# Minibinder design against flagellar export chaperone FlgN

Target, FlgN from Thalassotalea: MPAPLTVKQLIEHQEASLLALEKLLLQEKDILTKQDPQALVAITEEKQTLLQAIEQGDKSLSLHPHFKRDLENEENAQLLVQAREILERCKTLNQVNGQVIAQSEVAVERMRSSLLEKNSKSTMTYDAKGKKSGGLSRMGIKA

Starting binder: VFSPEYFSLAFSIYAHNFRYLSILYRFLKRKIDDEDDDDDDDDEKEEEKEETRRMLNFLKAMMLKLLILLLLSQ

This is the structural model for those sequences.
């Protein structure tokens, strides 16, 4: 049987995978802005494949028989800190991408509502029971 | 060691993927529905519509896979 990877090698693989994930999340932000359907599909598949690899690496690391012992080595502990820092950057980038996605949903709904109302703000004023105003104000338009 | 934080991130990424694929699906679906009403028989446009229909089916399959992953990951 091939020799198992060391704790250090597993941490290094995770660091590389997390850096690759960071790169994909940056690319995703640009693709979301351009709304390119084929690029969105391709990057989604790349992220899923990479997430599966990271999950396997984390499992291998957690189950490694020397995991706790080898973390007493300061070099290995520092590599783990570096990998955790990359993970934190990925969390921040993913939150930004989530906001971009949410804004895309609001923009599409605003455009749809405008077309349906036919720019009927004065018509809604005539119907002044608040029904249509209540619907539009749910989008935070009425700051 | 990373497990709680990583699983939270993975869940969020899967959820974001599902959301934007859903937006893309609805946008492309509406585009096809509008073009069908135009009664345009141009062969080039008909091939483009068929490519879009294949994309919609692929998006649906991807969204179902992501939904399963989200349900299993909690």
């Amino acid at each position: 049987m091939p020799a198992p990877l060391t704790v250090k090698q597993l941490i290094e693989h995770q660091e590389a995978s997390l850096l690759a994930l960071e790169k994909l999340l940056l690319q995703e932000k640009d693709i979301l802005t351009k709304q390119d359907p084929q690029a969105l599909v391709a990057i989604t598949e790349e992220k899923q494949t990479l997430l599966q690899a990271i999950e396997q690496g984390d499992k291998s690391l957690s189950l490694h028989p020397h995991f706790k012992r080898d973390l007493e080595n300061e070099e290995n502990a520092q590599l783990l800190v570096q990998a955790r820092e990359i993970l934190e950057r990925c969390k921040t980038l993913n939150q930004v991408n989530g906001q971009v996605i949410a804004q895309s949903e609001v923009a599409v709904e605003r455009m749809r509502s405008s077309l349906l109302e036919k720019n009927s703000k004065s018509t809604m004023t005539y119907d002044a029971k608040g029904k249509k105003s209540g619907g539009l104000s749910r989008m935070g338009i009425k700051a | 060691v990373f497990s709680p934080e990583y699983f939270s991130l993975a869940f969020s990424i899967y959820a974001h993927n599902f959301r934007y694929l859903s937006i893309l699906y609805r946008f492309l679906k509406r585009k096809i529905d509008d073009e069908d009403d135009d009664d345009d028989d141009d062969d080039e446009k008909e091939e483009e519509k068929e490519e879009t229909r294949r994309m919609l089916n692929f998006l649906k399959a991807m969204m179902l896979k992501l939904l399963i992953l989200l349900l299993l990951s909690q």

All structures and outcomes here are computational predictions of the binding interface, not measurements.

## Round 1: N17A + D34A

In the binder's first helix, N17 rests against target T44 and hydrogen-bonds to K47, while D34 has no lasting contact. The variant is predicted to be a stronger binder than the starting design and becomes the current lead. A17 only grazes those residues, and A34 stays free. Binder R19 gains contact with target I101, and binder R30 with target R112. The lost hydrogen bond appears dispensable.

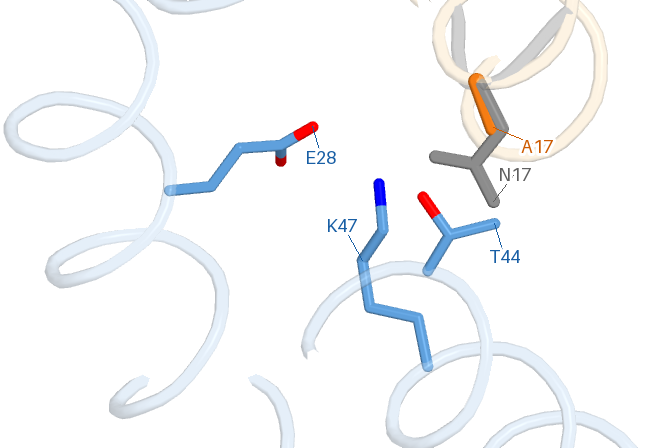
N17A near target E28, T44 and K47, with the old side chain gray, the new one orange and target residues blue. Dashes in these pictures mark polar contacts in a single prediction; only those that persist from model to model count as bonds in the text.

## Round 2: V1Q + I13K

Binder V1, in the N-terminal loop, lies against target L61, S62, F67 and L80. I13, in the first helix, meets target L21, K47, L51 and N94. According to the prediction, the pair makes the binder far worse at holding the target. No reliable placement emerges. Both changes put polar groups into largely hydrophobic surroundings, and K13 may also repel target K47.

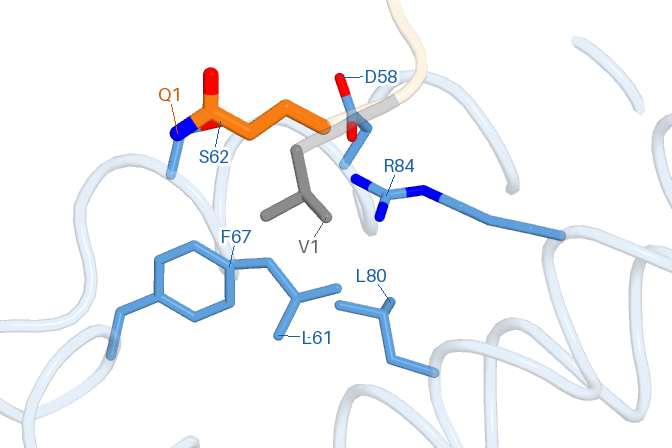
V1Q with target D58, L61, S62, F67, L80 and R84.

## Round 3: Y6R + Y20D

Binder Y6 covers target L51, I54 and E55. Y20 contacts target L32, L40 and I101 and hydrogen-bonds to E28 and T44. With these changes, the modelled hold on the target loosens drastically, leaving no trustworthy complex. Charges probably suit these greasy patches poorly, and D20 could repel target E28.

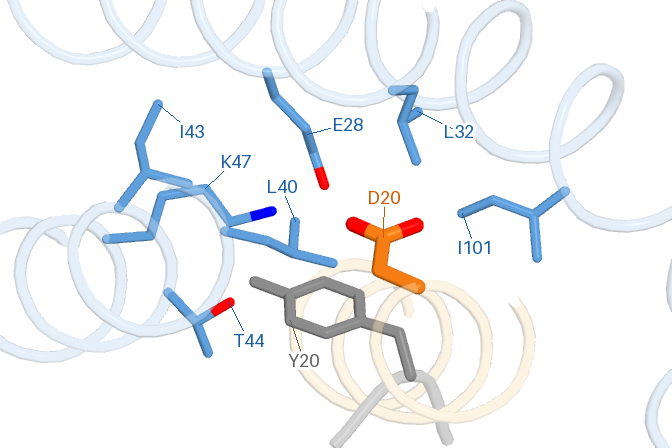
Y20D with target E28, L32, L40, T44, K47 and I101.

## Round 4: I13T + M55P

Binder I13 sits by target L21 and L51, and M55, in the second helix, touches target Q38. Set against the current lead, the variant is a far weaker predicted binder, with no dependable pose. Threonine offers less hydrophobic surface and proline can break a helix, so either could be responsible.

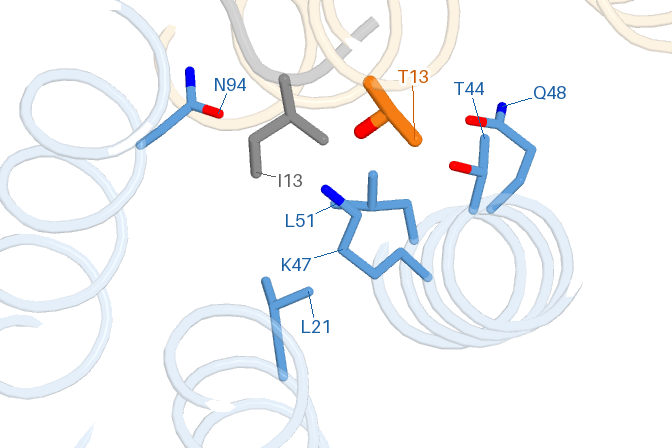
I13T with target L21, T44, K47, Q48, L51 and N94.

## Round 5: V1I + E5K + Y6M + H16T

Binder V1 makes backbone hydrogen bonds to target D58, S62 and R84. E5 brushes target L87, Y6 hydrogen-bonds to the L51 backbone, and H16 bonds to N94 while touching G98 and I101. The prediction makes this variant worse at holding the target. K5 forms a salt bridge with target E88 and M6 meets I54 and L87, but I1 keeps only F67 and T16 hardly reaches its neighbors. The lost hydrogen bonds may outweigh the gains.

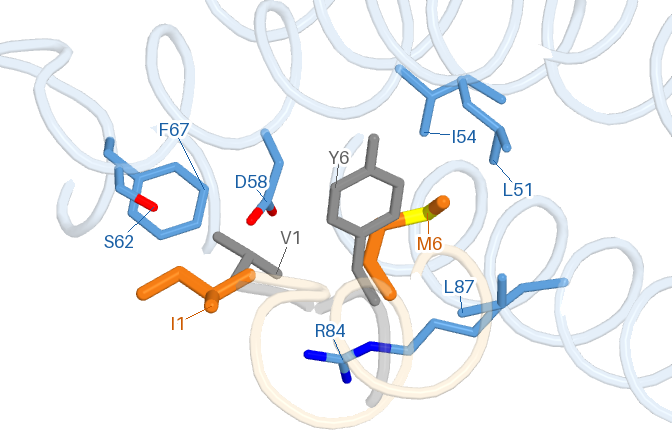
V1I and Y6M with target L51, I54, D58, S62, F67, R84 and L87.

## Round 6: V1E + A10M

Binder V1 occupies the target patch around F67 and L80, and A10 lightly touches target L51. With both changes present, the computed hold loosens. E1 retains only a backbone bond to target R84, M10 merely skims E55, and binder F2 and Y20 lose their hydrogen bonds. Glutamate is probably a poor match for the hydrophobic patch.

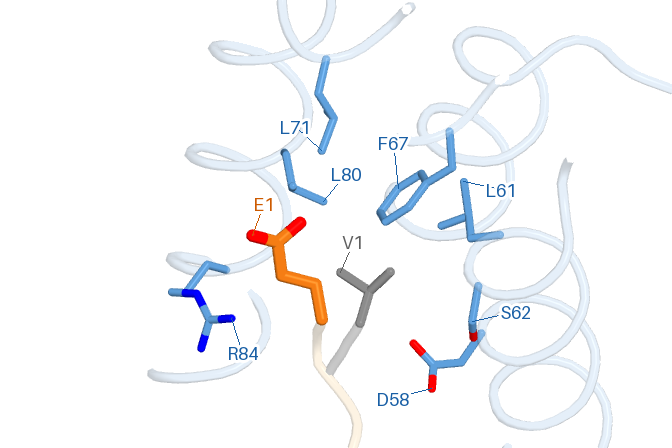
V1E with target D58, L61, S62, F67, L80 and R84.

## Round 7: F2Y + Y20K + I23V

Binder F2 nestles among target D58, L80, A83, R84 and L87. Y20 lies against target L32, L40 and I101, and I23 against E105 and V108. The variant is predicted to bind far more weakly than the current lead and cannot be placed reliably. A charge at position 20 is again a suspect, as is the added hydroxyl at position 2.

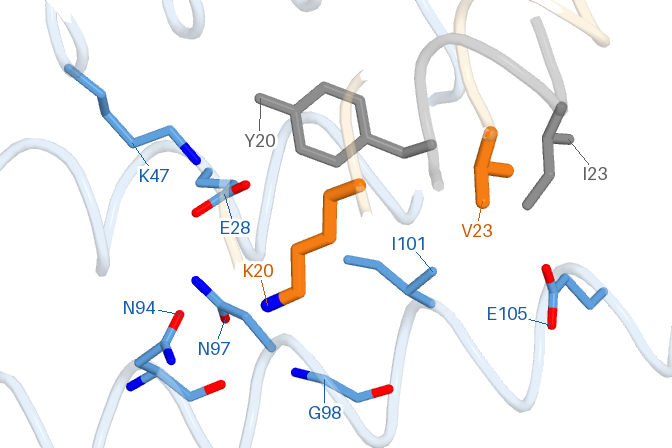
Y20K and I23V, laid onto the earlier pose, with target E28, K47, N94, I101 and E105.

## Round 8: L9N + Y14M + L66E

Binder L9 contacts target C90, K91 and N94, Y14 contacts Q48 and L51, and second-helix L66 contacts T44 and Q48. According to the prediction, the binder becomes far worse at holding the target. The model finds no convincing arrangement, plausibly because hydrophobic leucines give way to polar residues.

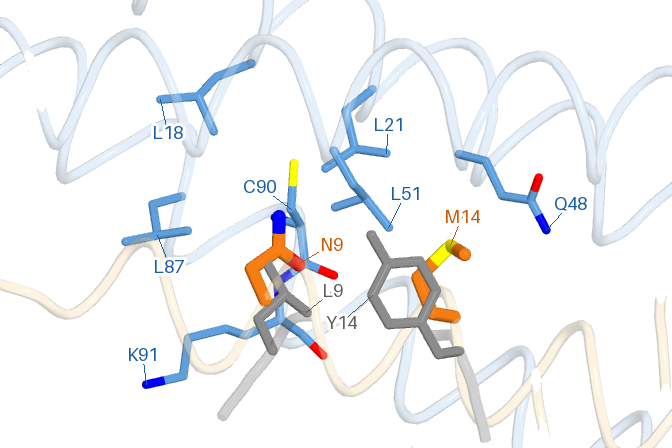
L9N and Y14M, laid onto the earlier pose, with target Q48, L51, L87, C90 and K91.

## Round 9: E5Q + Y14W + R19S + R30Q

Binder E5 grazes target L87, and Y14 meets Q48 and L51. R19 forms a salt bridge with target E105, while R30 sits against the like-charged R112. The predicted hold stays about the same, and the current lead stands. Q5 remains marginal, W14 keeps target L51, S19 gives up the salt bridge, and Q30 touches R112 without repulsion. Gains and losses may cancel.

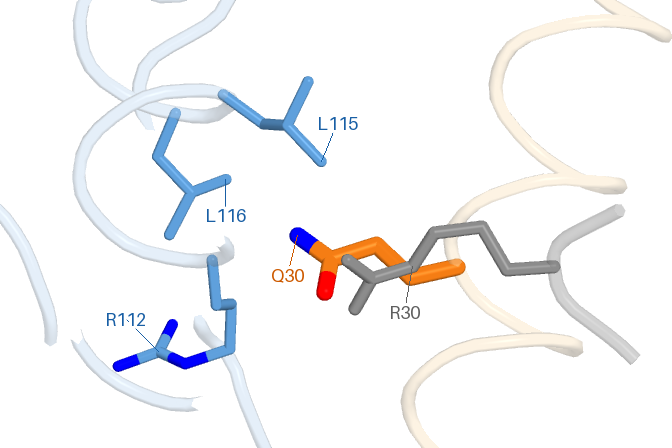
R30Q with target R112, L115 and L116.

## Round 10: K29Q + R30Y

Binder K29 has no regular partner, and R30 still faces target R112. The variant is a stronger predicted binder and becomes the current lead. Q29 stays free, while Y30 reaches target L115. Binder I13 gains target L25, and binder Y20 loses its hydrogen bonds. Replacing repulsion with hydrophobic contact may help, since the round 9 variant removed the charge without a net gain.

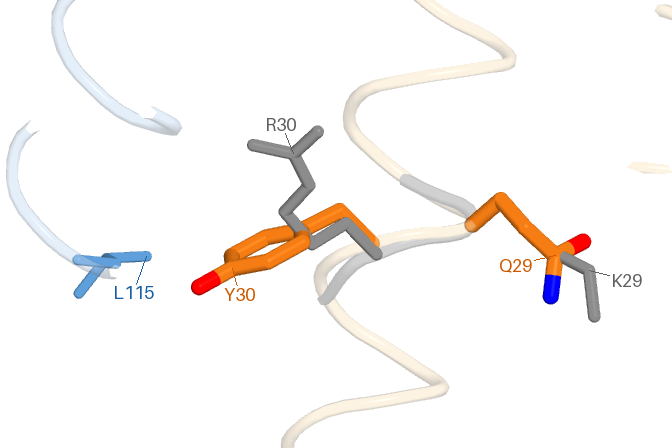
R30Y and K29Q near target L115, with the old binder laid onto the new pose.

## Round 11: I23V + Y30L

Binder I23 touches target E105 and V108, and Y30 touches L115. The prediction leaves the binder no better or worse at holding the target, so neither change is kept. V23 adds target S104, and L30 spreads across M111, R112 and L115. Both sites seem to accept alternative hydrophobic side chains.

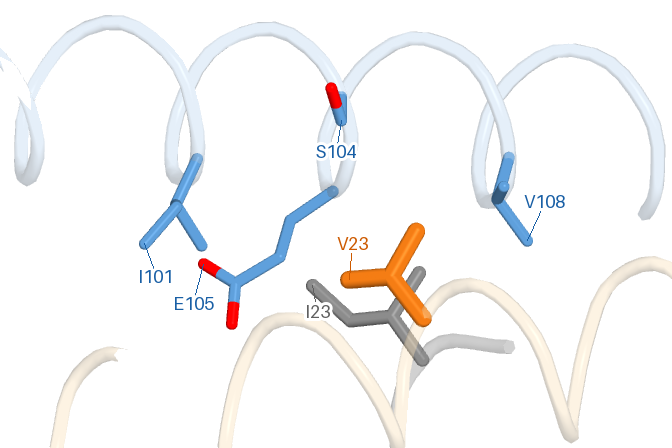
I23V with target I101, S104, E105 and V108.

## Round 12: Y6V + R19H

Binder Y6 now lies along target I54, E55 and D58. R19 touches target I101 and A102 and pairs with E105. With these changes, the modelled hold tightens, making this the current lead. V6 contacts just target I54, and H19 keeps I101 while hydrogen-bonding to E105. Compact side chains may fit better here, though the contacts do not clearly explain the gain.

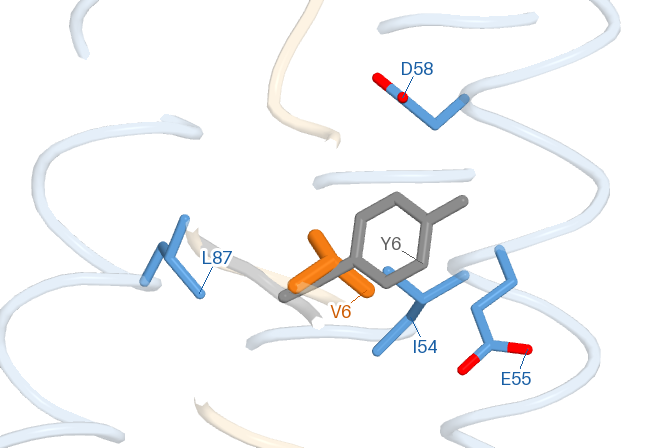
Y6V with target I54, E55, D58 and L87.

## Round 13: S3P + R26Q

Binder S3 makes a backbone hydrogen bond to target D58, and R26 a salt bridge with E105. The variant is predicted to be about equivalent to the current lead, which stays. P3, lacking a backbone NH, only brushes target D58, and Q26 loses contact. Binder Y30 regains target L115, lost in round 12, which may compensate.

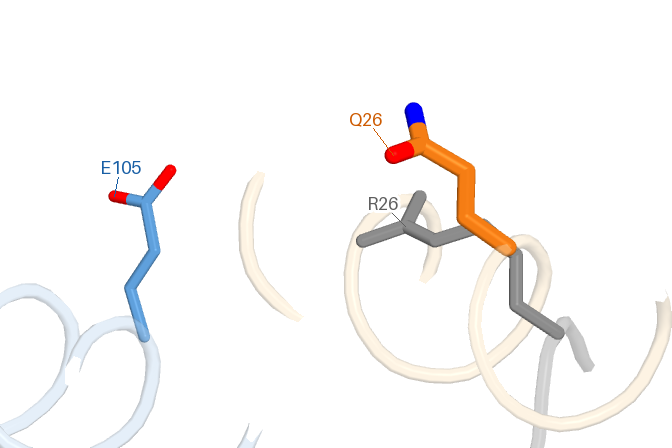
R26Q with target E105.

## Round 14: L9A + R26E + D33Q + L66F

Binder L9 rests on target C90, K91 and N94, and R26 pairs with E105. D33 is free, and L66 skims target T44. According to the prediction, this set makes the binder worse at holding the target. The pose shifts: E26 pairs with target R112, Q33 grazes N119 and F66 meets V41 and T44, but A9 touches nothing. As in round 8, losing the leucine at position 9 may be costly.

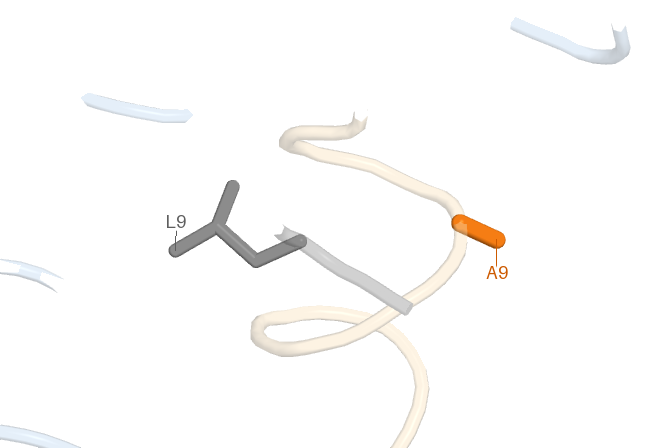
L9A, with the old binder laid onto the new pose and no target residue close enough to draw.

## Round 15: Y20F + F27S + L56M

Binder Y20 contacts target L32, L40 and I101, F27 touches M111, and L56 has no stable partner. With all three changes, the predicted hold tightens, and the variant becomes the current lead. F20 keeps those contacts and adds target Q35, S27 only brushes V108 and M111, and M56 stays free. Binder Y30 picks up target M111. The hydroxyl at position 20 had already lost its partners, so a plain ring may suit this site better.

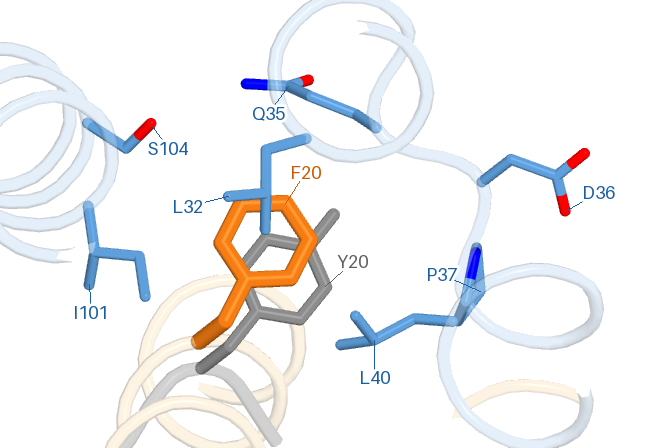
Y20F with target L32, Q35, D36, P37, L40 and I101.

## Round 16: V6Y + H19G

Binder V6 touches target I54 and E55, while H19 meets I101 and hydrogen-bonds to E105. The variant is a weaker predicted binder than the current lead. Y6 adds target L51, but G19 loses all contact, and binder E5 loses a salt bridge to target K91. Glycine may also destabilize the helix, though the returning tyrosine could share the blame.

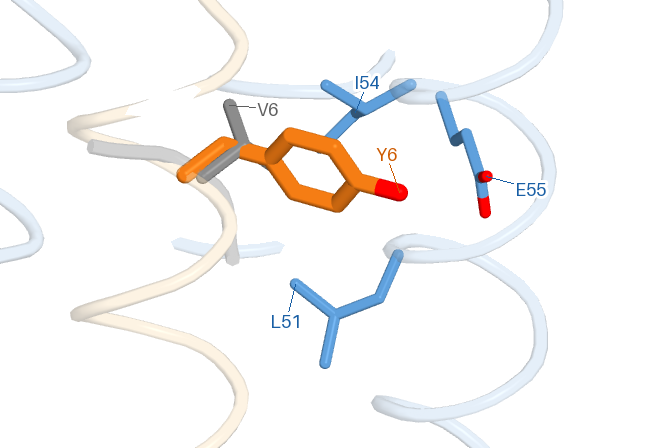
V6Y with target L51, I54 and E55.

## Round 17: S3L + I23V + L24R + M55Q

Binder S3 hydrogen-bonds to target D58, and I23 spans I101, S104, E105 and V108. L24 touches target Q35 and P37, and M55 also meets P37. The prediction makes this variant better at holding the target, and it becomes the current lead. L3 keeps the backbone bond and lies across target E55, D58 and K59. V23 retains target E105 and V108, while R24 and Q55 largely disengage. The broader contact of L3 is a plausible cause, but it is not tested alone.

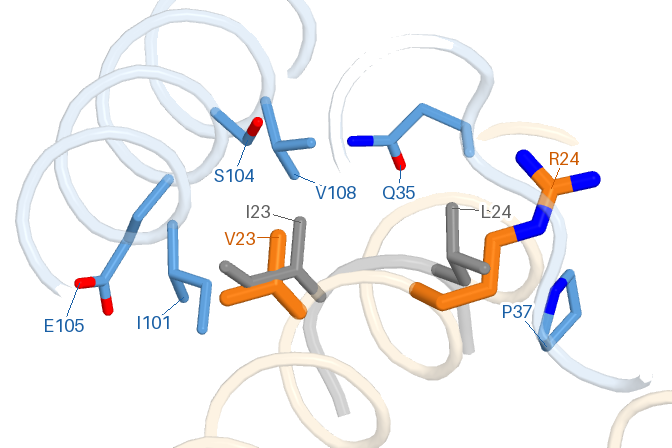
I23V and L24R with target Q35, P37, I101, S104, E105 and V108.

## Final design

The round 17 variant is the best overall, predicted to bind far better than the start, with a confidently modelled interface. It carries the changes from rounds 1, 10, 12, 15 and 17.

Final binder: VFLPEVFSLAFSIYAHAFHFLSVRYRSLQYKIDAEDDDDDDDDEKEEEKEETRRQMNFLKAMMLKLLILLLLSQ

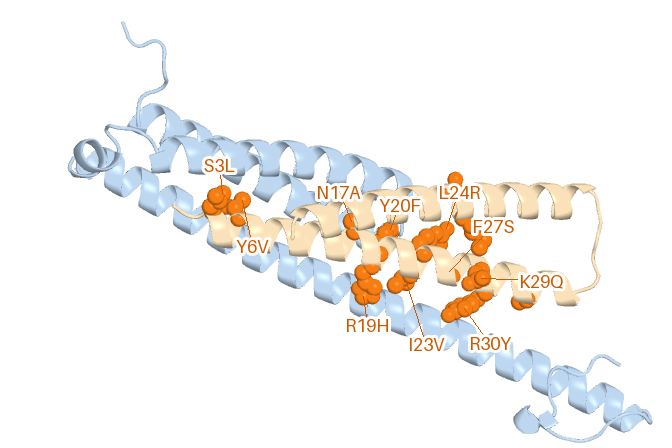
The final complex, with the target pale blue, the binder pale orange and side chains that differ from the start as orange spheres.

## What the predictions favor

The binder's N-terminal loop and first helix carry most of the interface. Since changes always come in groups, preferences at single positions are inferences.

The predictions favor hydrophobic binder residues at the main anchors: V1 and F2 around target F67, L80 and L87, L9 against K91 and N94, I13 against L25 and L51, and F20 among L32, L40 and I101. Leucine at binder position 3, valine at 6 and 23, and tyrosine or leucine at 30 also fit.

Polar contacts complement these. The binder's N-terminal backbone bonds to target D58 and S62, binder H16 to target N94, and binder H19 to target E105.

The predictions disfavor charged or polar replacements at binder positions 1, 9, 13 and 20, and shrinking position 9 to alanine. Proline at 55 and glycine at 19, both within helices, appear only in weaker predicted binders.